The target is a PH domain-containing protein from Actinoplanes regularis.

Target sequence: MHDGKTDGDSFTTRGGVAFVDRAATPQRLEPAPAGGWYVTWPFARLRVDAHGVEIASMFGDVTVTRDNLVSISRFRRVPVLSDGFKFVVADRDDAVVFWALNPSTVLRRLREHHWPVRGDA

Starting minibinder sequence: QSLLDNFAIAVAPGKDELLILVFERKGDNLYVYMEMRKGDKVKRKTLVVPVKDESEADLLFRAGREAFKVYKAQ

In silico complex, binder last:
Amino acid sequence: MHDGKTDGDSFTTRGGVAFVDRAATPQRLEPAPAGGWYVTWPFARLRVDAHGVEIASMFGDVTVTRDNLVSISRFRRVPVLSDGFKFVVADRDDAVVFWALNPSTVLRRLREHHWPVRGDA
Amino acid sequence: QSLLDNFAIAVAPGKDELLILVFERKGDNLYVYMEMRKGDKVKRKTLVVPVKDESEADLLFRAGREAFKVYKAQ
């Protein structure tokens, strides 16, 4: 294998985002304290590689690294109206949910690059 | 059919505010009609964003980003 860097091994997809309280769950969706900004597809973008996850949107960028990651969890609302992934990082007071049109692919790509994803059983 | 023919999005910035963006492509330009609502007050602004060699989704992403910058500067 390589020395831990693979330039051509990245995955990008379009989607939406929502900024939520760090403690938010799909059942108790709490907006971020500073304001619950959200946008639908195609106004957000997710990029995944071995070095990081970048969540870009019209509201700005959130960069996830191995050093700042607190958690990634599957974020599915019931009934299935939205399906996504909640990212909590140490250097933010909020959390960001990326809404995916292709959640199975996103999950696979995250796991292929060894990003830990908790289910929302 | 085209994402850019009268495409509209509502963005809820929280609290007593709402940002509405309506997108309309006219040739080589994308017109972004912004409506900013705060309580009973309504402000409107139109942006013109040049179309580049890009997908419609990429154009909307870039235009939305520009519109949000303008909104925050208000």

All structures and binding effects described here are computed, and only experiments could confirm them.

## Design 1

L3V+Y71V leaves predicted affinity about the same. Binder position 3, in a loop, makes no lasting contact as leucine or valine. Shortening Tyr71 in the binder's helix gives up contact with target Trp37, while binder Val11 gains a backbone hydrogen bond to target Tyr38, perhaps in compensation. The starting sequence remains the best design so far, the basis for each replacement and comparison until it is surpassed.

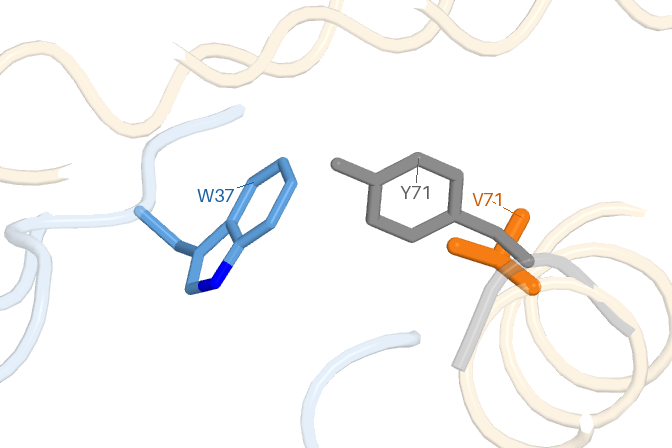
Y71V beside target Trp37, with the old side chain in gray, the new one in orange and target residues in blue. In every panel, a dashed line is a polar contact in that particular model; only those that persist from model to model count as bonds in the text.

## Design 2

I9A+F68E is predicted to impair binding severely. Ile9, in the binder's first strand, originally touches target Phe43, and helix residue Phe68 rests against target Trp37, Met58 and Phe59. The variant cannot be placed reliably on the target. Removing nonpolar surface and bringing a charge to a hydrophobic patch are both plausible causes. Neither replacement is kept.

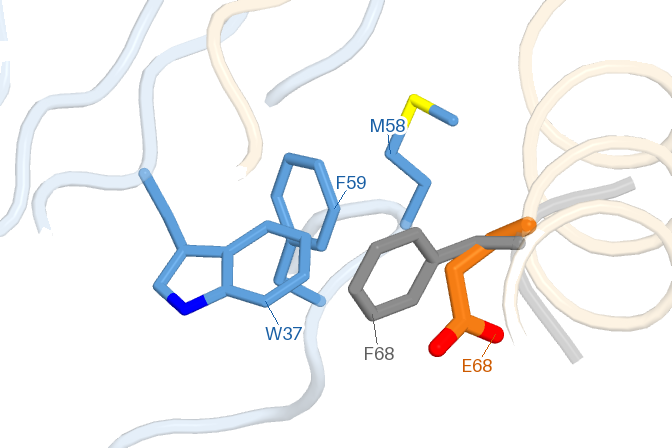
F68E with target Trp37, Met58 and Phe59.

## Design 3

With G64M, predicted affinity decreases. Glycine in the binder's helix only grazes target Phe43 and Met58, whereas methionine lies against both. New contacts also form along the binder's first strand, but binder Ser55 loses its hydrogen bond to target Arg14, and binder Ala57 and Leu60 leave target Pro42. In this setting, the added bulk may unseat the start of the helix. Glycine stays.

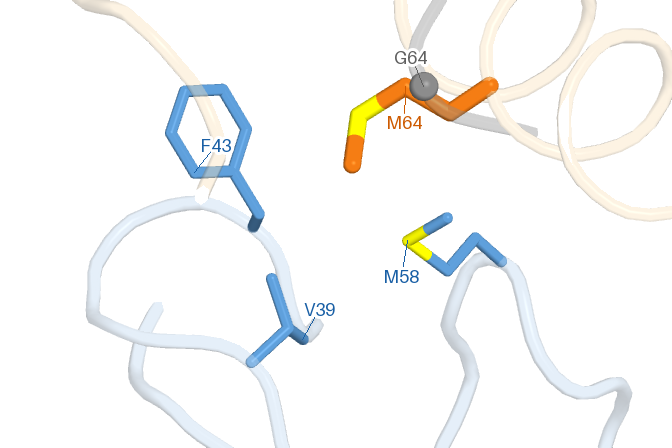
G64M near target Val39, Phe43 and Met58.

## Design 4

A57R is predicted to destabilize the complex greatly and is discarded. Ala57, early in the binder's helix, fits against target Arg14 and Pro42. Arginine leaves the binding arrangement uncertain, but repulsion between its positive charge and Arg14 is a likely explanation.

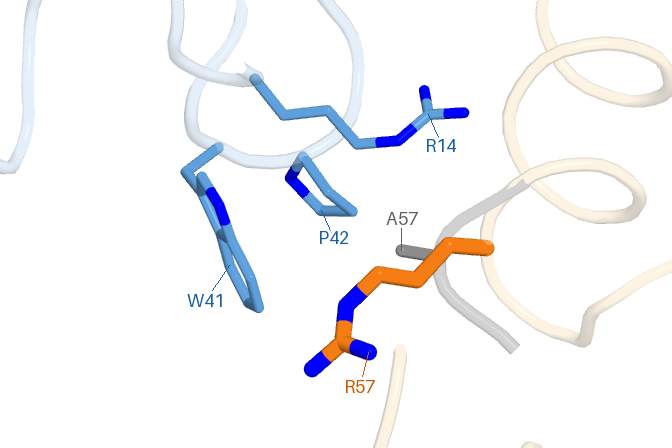
A57R with target Arg14, Trp41 and Pro42.

## Design 5

D58E+R65I has no appreciable effect on predicted binding and is not adopted. In the binder's helix, the longer Glu58 keeps the salt bridge to target Arg14 and adds one to target Arg45. Ile65 still touches target Met58 but lacks arginine's salt bridge to target Asp61 and hydrogen bond to the backbone of target Ser57. It also removes a positive charge near Arg45, so gains and losses may cancel.

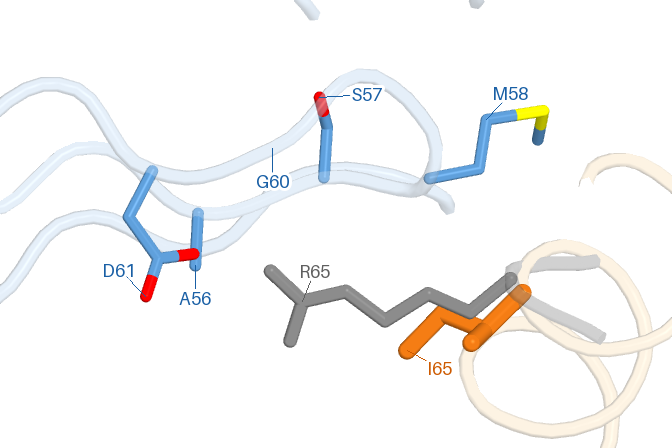
R65I among target Ala56, Ser57, Met58, Gly60 and Asp61.

## Design 6

L60P is expected to hurt binding, so leucine is retained. Binder Leu60 covers target Pro42 and Phe43, and no dependable model of the complex emerges without it. Proline has less reach and no backbone NH, so it may both shorten the contact and distort the helix.

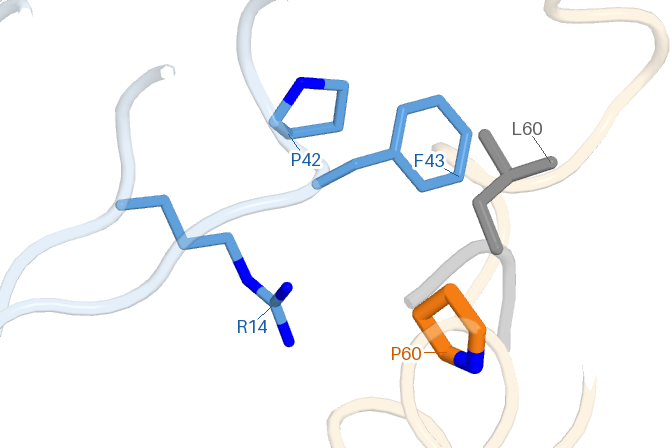
L60P near target Arg14, Pro42 and Phe43.

## Design 7

Predicted affinity decreases sharply with F61S+R65F, and the pair is dropped. The binder's Phe61 normally nestles among target Phe43, Ala44, Arg45, Ala56 and Ser57, a space serine is probably too small to fill. Phenylalanine at binder position 65 cannot reproduce arginine's polar bonds either. The new contacts are uncertain, and the two effects cannot be separated.

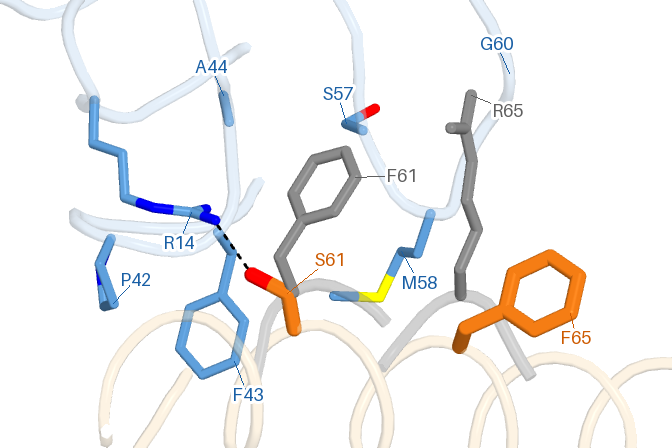
F61S+R65F with target Arg14, Pro42, Phe43, Ala44, Ser57, Met58 and Gly60.

## Design 8

A12S+F68L is predicted to impair binding greatly and is not kept. Ala12, in the binder's first strand, only skirts target Gly36, Trp37 and Tyr38, while binder Phe68 engages target Trp37, Met58 and Phe59. The variant finds no convincing placement. Leucine may be a poor substitute for a broad ring among aromatic neighbors, although the serine could also contribute.

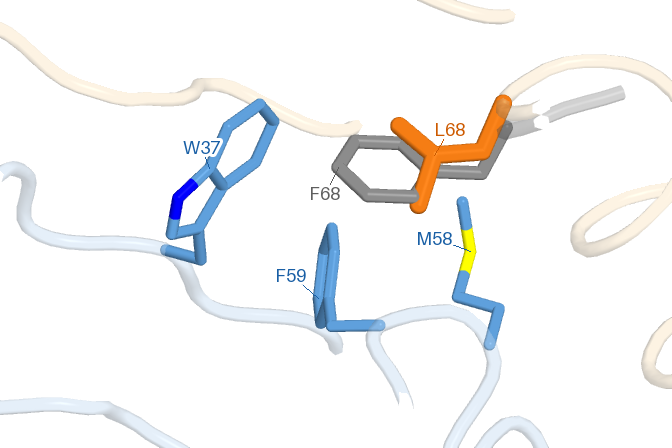
F68L with target Trp37, Met58 and Phe59.

## Design 9

F61H alone is predicted to destabilize the complex severely, and Phe61 stays in the binder. Histidine keeps a flat ring, but a smaller, more polar one, and its position on the target is unresolved. The site around target Phe43, Ala44 and Ala56 appears to prefer phenylalanine's size and nonpolar character.

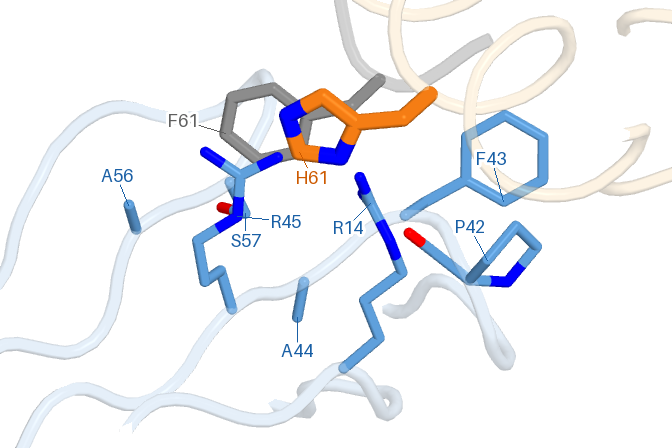
F61H amid target Arg14, Pro42, Phe43, Ala44, Arg45, Ala56 and Ser57.

## Design 10

A57Q+D58F is expected to hurt binding badly and is set aside. Both binder positions originally face target Arg14, Ala57 through close contact and Asp58 through a salt bridge. The modelled complex is too uncertain to show what follows. Losing the negative charge beside Arg14 is a plausible cause, but glutamine's share is unknown.

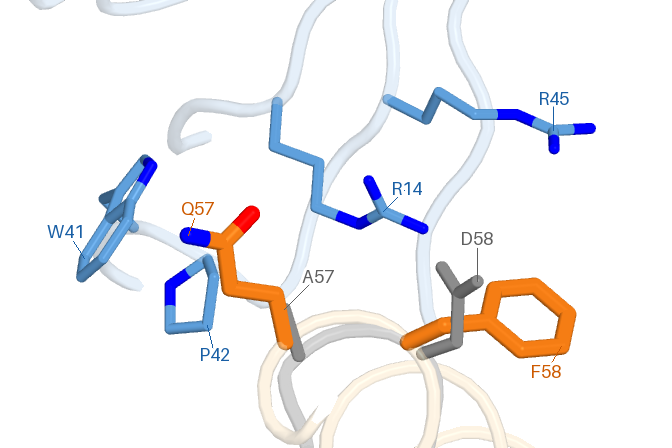
A57Q+D58F near target Arg14, Trp41, Pro42 and Arg45.

## Design 11

L60I lowers predicted affinity and is not carried forward. The binder's contact with target Pro42 and Phe43 gives way to an ill-defined arrangement. Isoleucine is as large and hydrophobic as leucine but branches nearer the backbone, which suggests that shape or helix preference matters here.

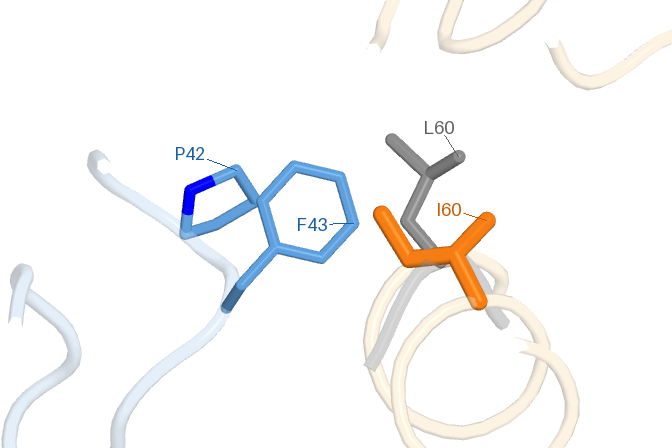
L60I beside target Pro42 and Phe43.

## Design 12

A12F+P13A is predicted to impair binding. In the binder's first strand, Phe12 reaches target Trp37, Val39, Met58 and Phe59, well beyond what alanine touched. Ala13, however, only brushes Trp37, where proline sat firmly. The contacts do not readily explain the decline, and the starting sequence remains the best design so far.

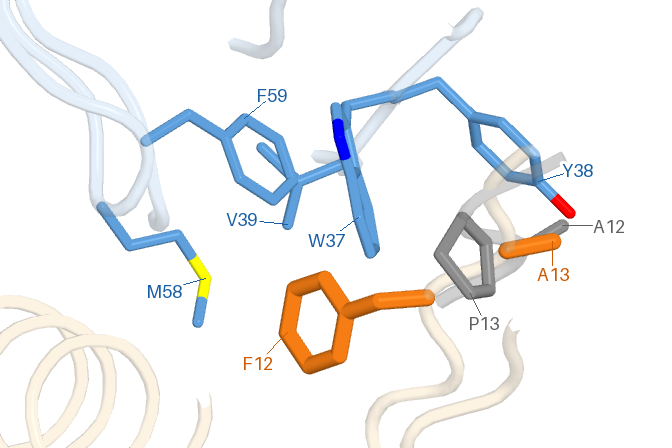
A12F+P13A with target Trp37, Tyr38, Val39, Met58 and Phe59.

## Design 13

With F61Y+F68M, predicted affinity decreases, and both binder phenylalanines stay. Tyr61 retains most of the old ring's neighbors, gaining target Arg14 and losing target Ser57. Met68 still meets target Trp37, Met58 and Phe59. The added hydroxyl or the lost aromatic face could be responsible, since similar neighbors need not mean an equally good fit.

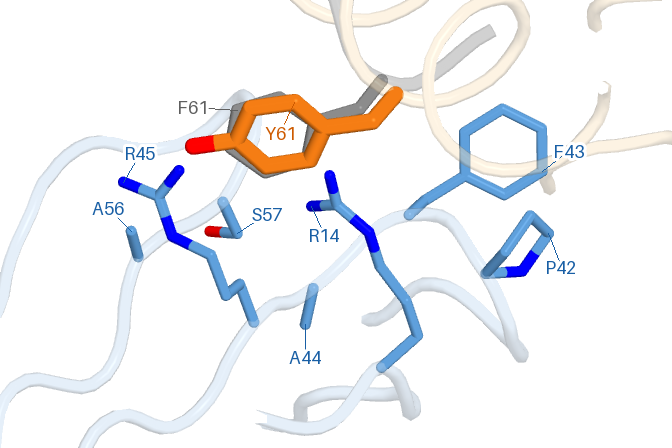
F61Y amid target Arg14, Pro42, Phe43, Ala44, Arg45, Ala56 and Ser57.

## Design 14

P13A on its own is predicted to improve binding and becomes the best design so far. Binder Pro13 leaned on target Trp37, whereas alanine forms a backbone hydrogen bond with it and touches target Tyr38. Binder Ala10 and Ala12 also gain contact with target Phe43 and Phe59, respectively. Replacing proline frees a backbone NH and probably lets the strand settle against the target's loop. This implicates Phe12 in the decline of design 12.

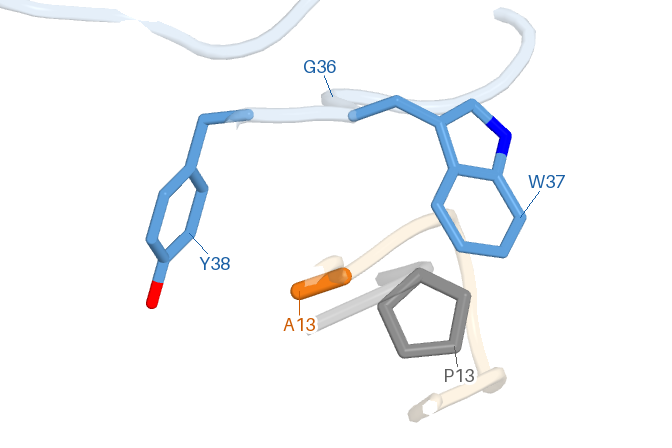
P13A alongside target Gly36, Trp37 and Tyr38.

## Design 15

F61E, added to the P13A binder, is predicted to destabilize the complex and is dropped. Glutamate forms salt bridges with target Arg14 and Arg45, but the ring's contacts disappear, as does binder Ser55's hydrogen bond to Arg14. Charge pairing apparently cannot repay the loss of nonpolar packing here.

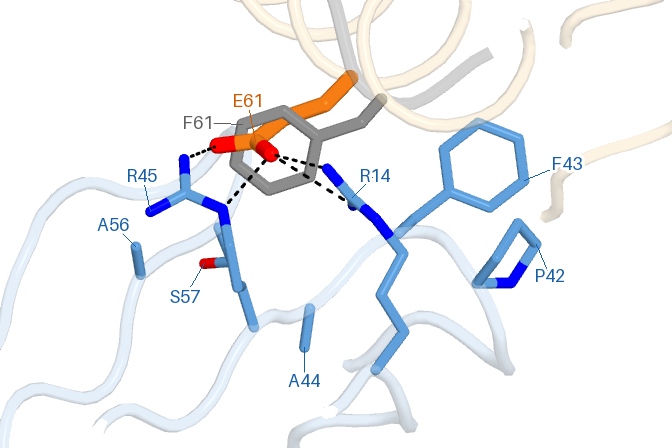
F61E with target Arg14, Pro42, Phe43, Ala44, Arg45, Ala56 and Ser57.

## Design 16

Predicted affinity increases with E17G+A57E, and both join P13A in the best design so far. Gly17, in the binder's second strand, largely gives up contact with target Trp37. Binder Glu57 keeps alanine's contacts with target Arg14 and Pro42 and adds Trp41. Its negative charge may suit Arg14, though neither replacement is tested alone.

Elsewhere, binder Ala12 reaches target Val39 and Met58, and binder Lys15 forms a backbone hydrogen bond with target Gly35. The backbone of binder Ala13 now pairs with target Tyr38 instead of Trp37.

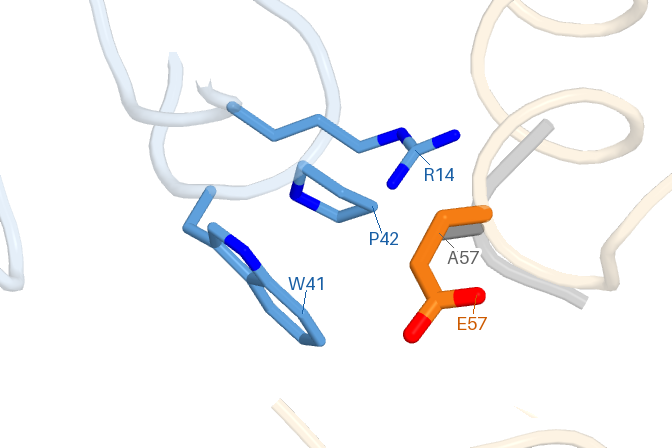
A57E with target Arg14, Trp41 and Pro42.

## Design 17

L3M+A13D is expected to hurt binding greatly and is not retained. Binder Met3 makes fuller contact with target Trp41 than leucine did. Binder Asp13 still touches target Tyr38 but loses the backbone hydrogen bond, and the recently gained contacts of binder Ala12 and Lys15 vanish too. A charge here may disturb the pairing of strand and loop, although methionine cannot be ruled out.

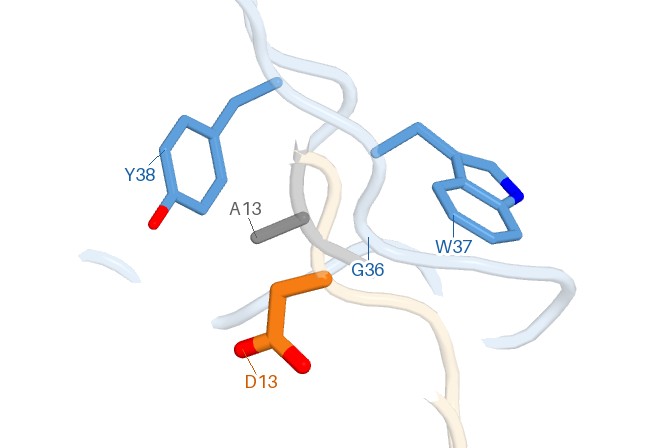
A13D alongside target Gly36, Trp37 and Tyr38.

## Design 18

A13N+G64M is predicted to stabilize the complex, and both replacements are kept. The binder's uncharged Asn13 preserves the backbone hydrogen bond and contact with target Tyr38, while Met64 fills space against target Phe43 and Met58. Binder Leu3 gains target Arg14, and binder Phe7 gains target Trp41 and Pro42, although binder Ala12, Phe23 and Glu57 lose some contact. Since G64M alone was unfavorable in design 3, its value may depend on the accompanying replacements.

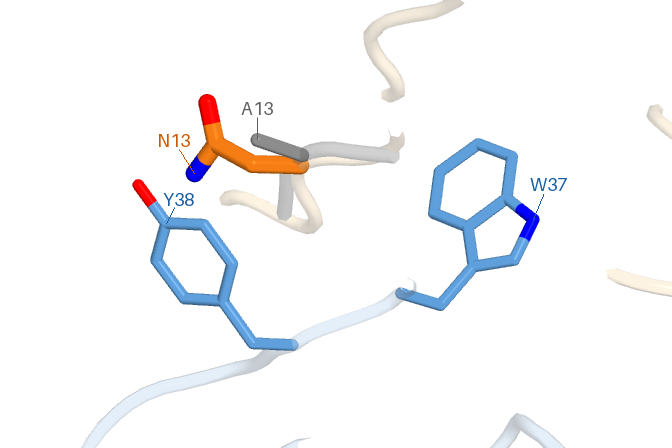
A13N beside target Trp37 and Tyr38.

## What the target wants from a binder

The best design overall carries P13N+E17G+A57E+G64M. Its predicted binding is far better than that of the starting sequence, and its interface is modelled with confidence.

Final sequence: QSLLDNFAIAVANGKDGLLILVFERKGDNLYVYMEMRKGDKVKRKTLVVPVKDESEEDLLFRAMREAFKVYKAQ

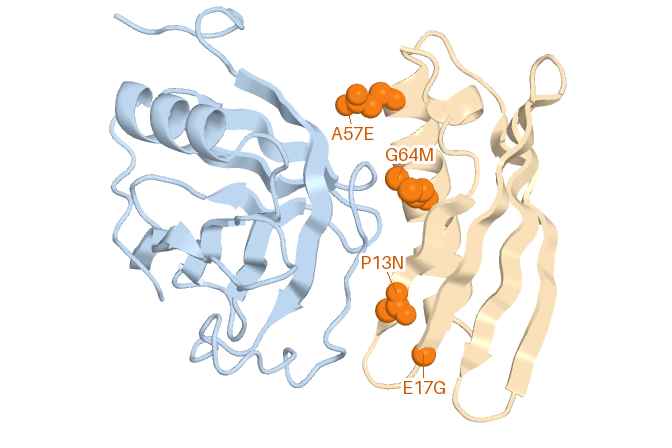
The whole final complex, with the target in pale blue, the binder in pale orange and side chains that differ from the start as orange spheres.

The predictions favor a nonpolar face on the binder's helix. Phe61 fills the site around target Phe43 and Ala56, Leu60 touches Phe43, and Phe68 meets target Trp37, Met58 and Phe59. Met64 fits between these contacts, though it is favored only in the final combination.

They also favor acidic residues at binder positions 57 and 58, which in the final model form salt bridges with target Arg45 and, for Glu57, Arg14. The binder's first strand does best with a small Ala12 and an uncharged residue other than proline at 13, allowing backbone pairing with the target's loop at Tyr38. Binder Arg65 and Tyr71 make contacts but appear more negotiable.

The predictions argue against arginine at binder position 57, proline or isoleucine at 60, and polar or charged substitutes for Phe61. Replacing Phe68, removing the acid at 58 and placing aspartate at 13 also look risky, although each is tested only alongside another replacement.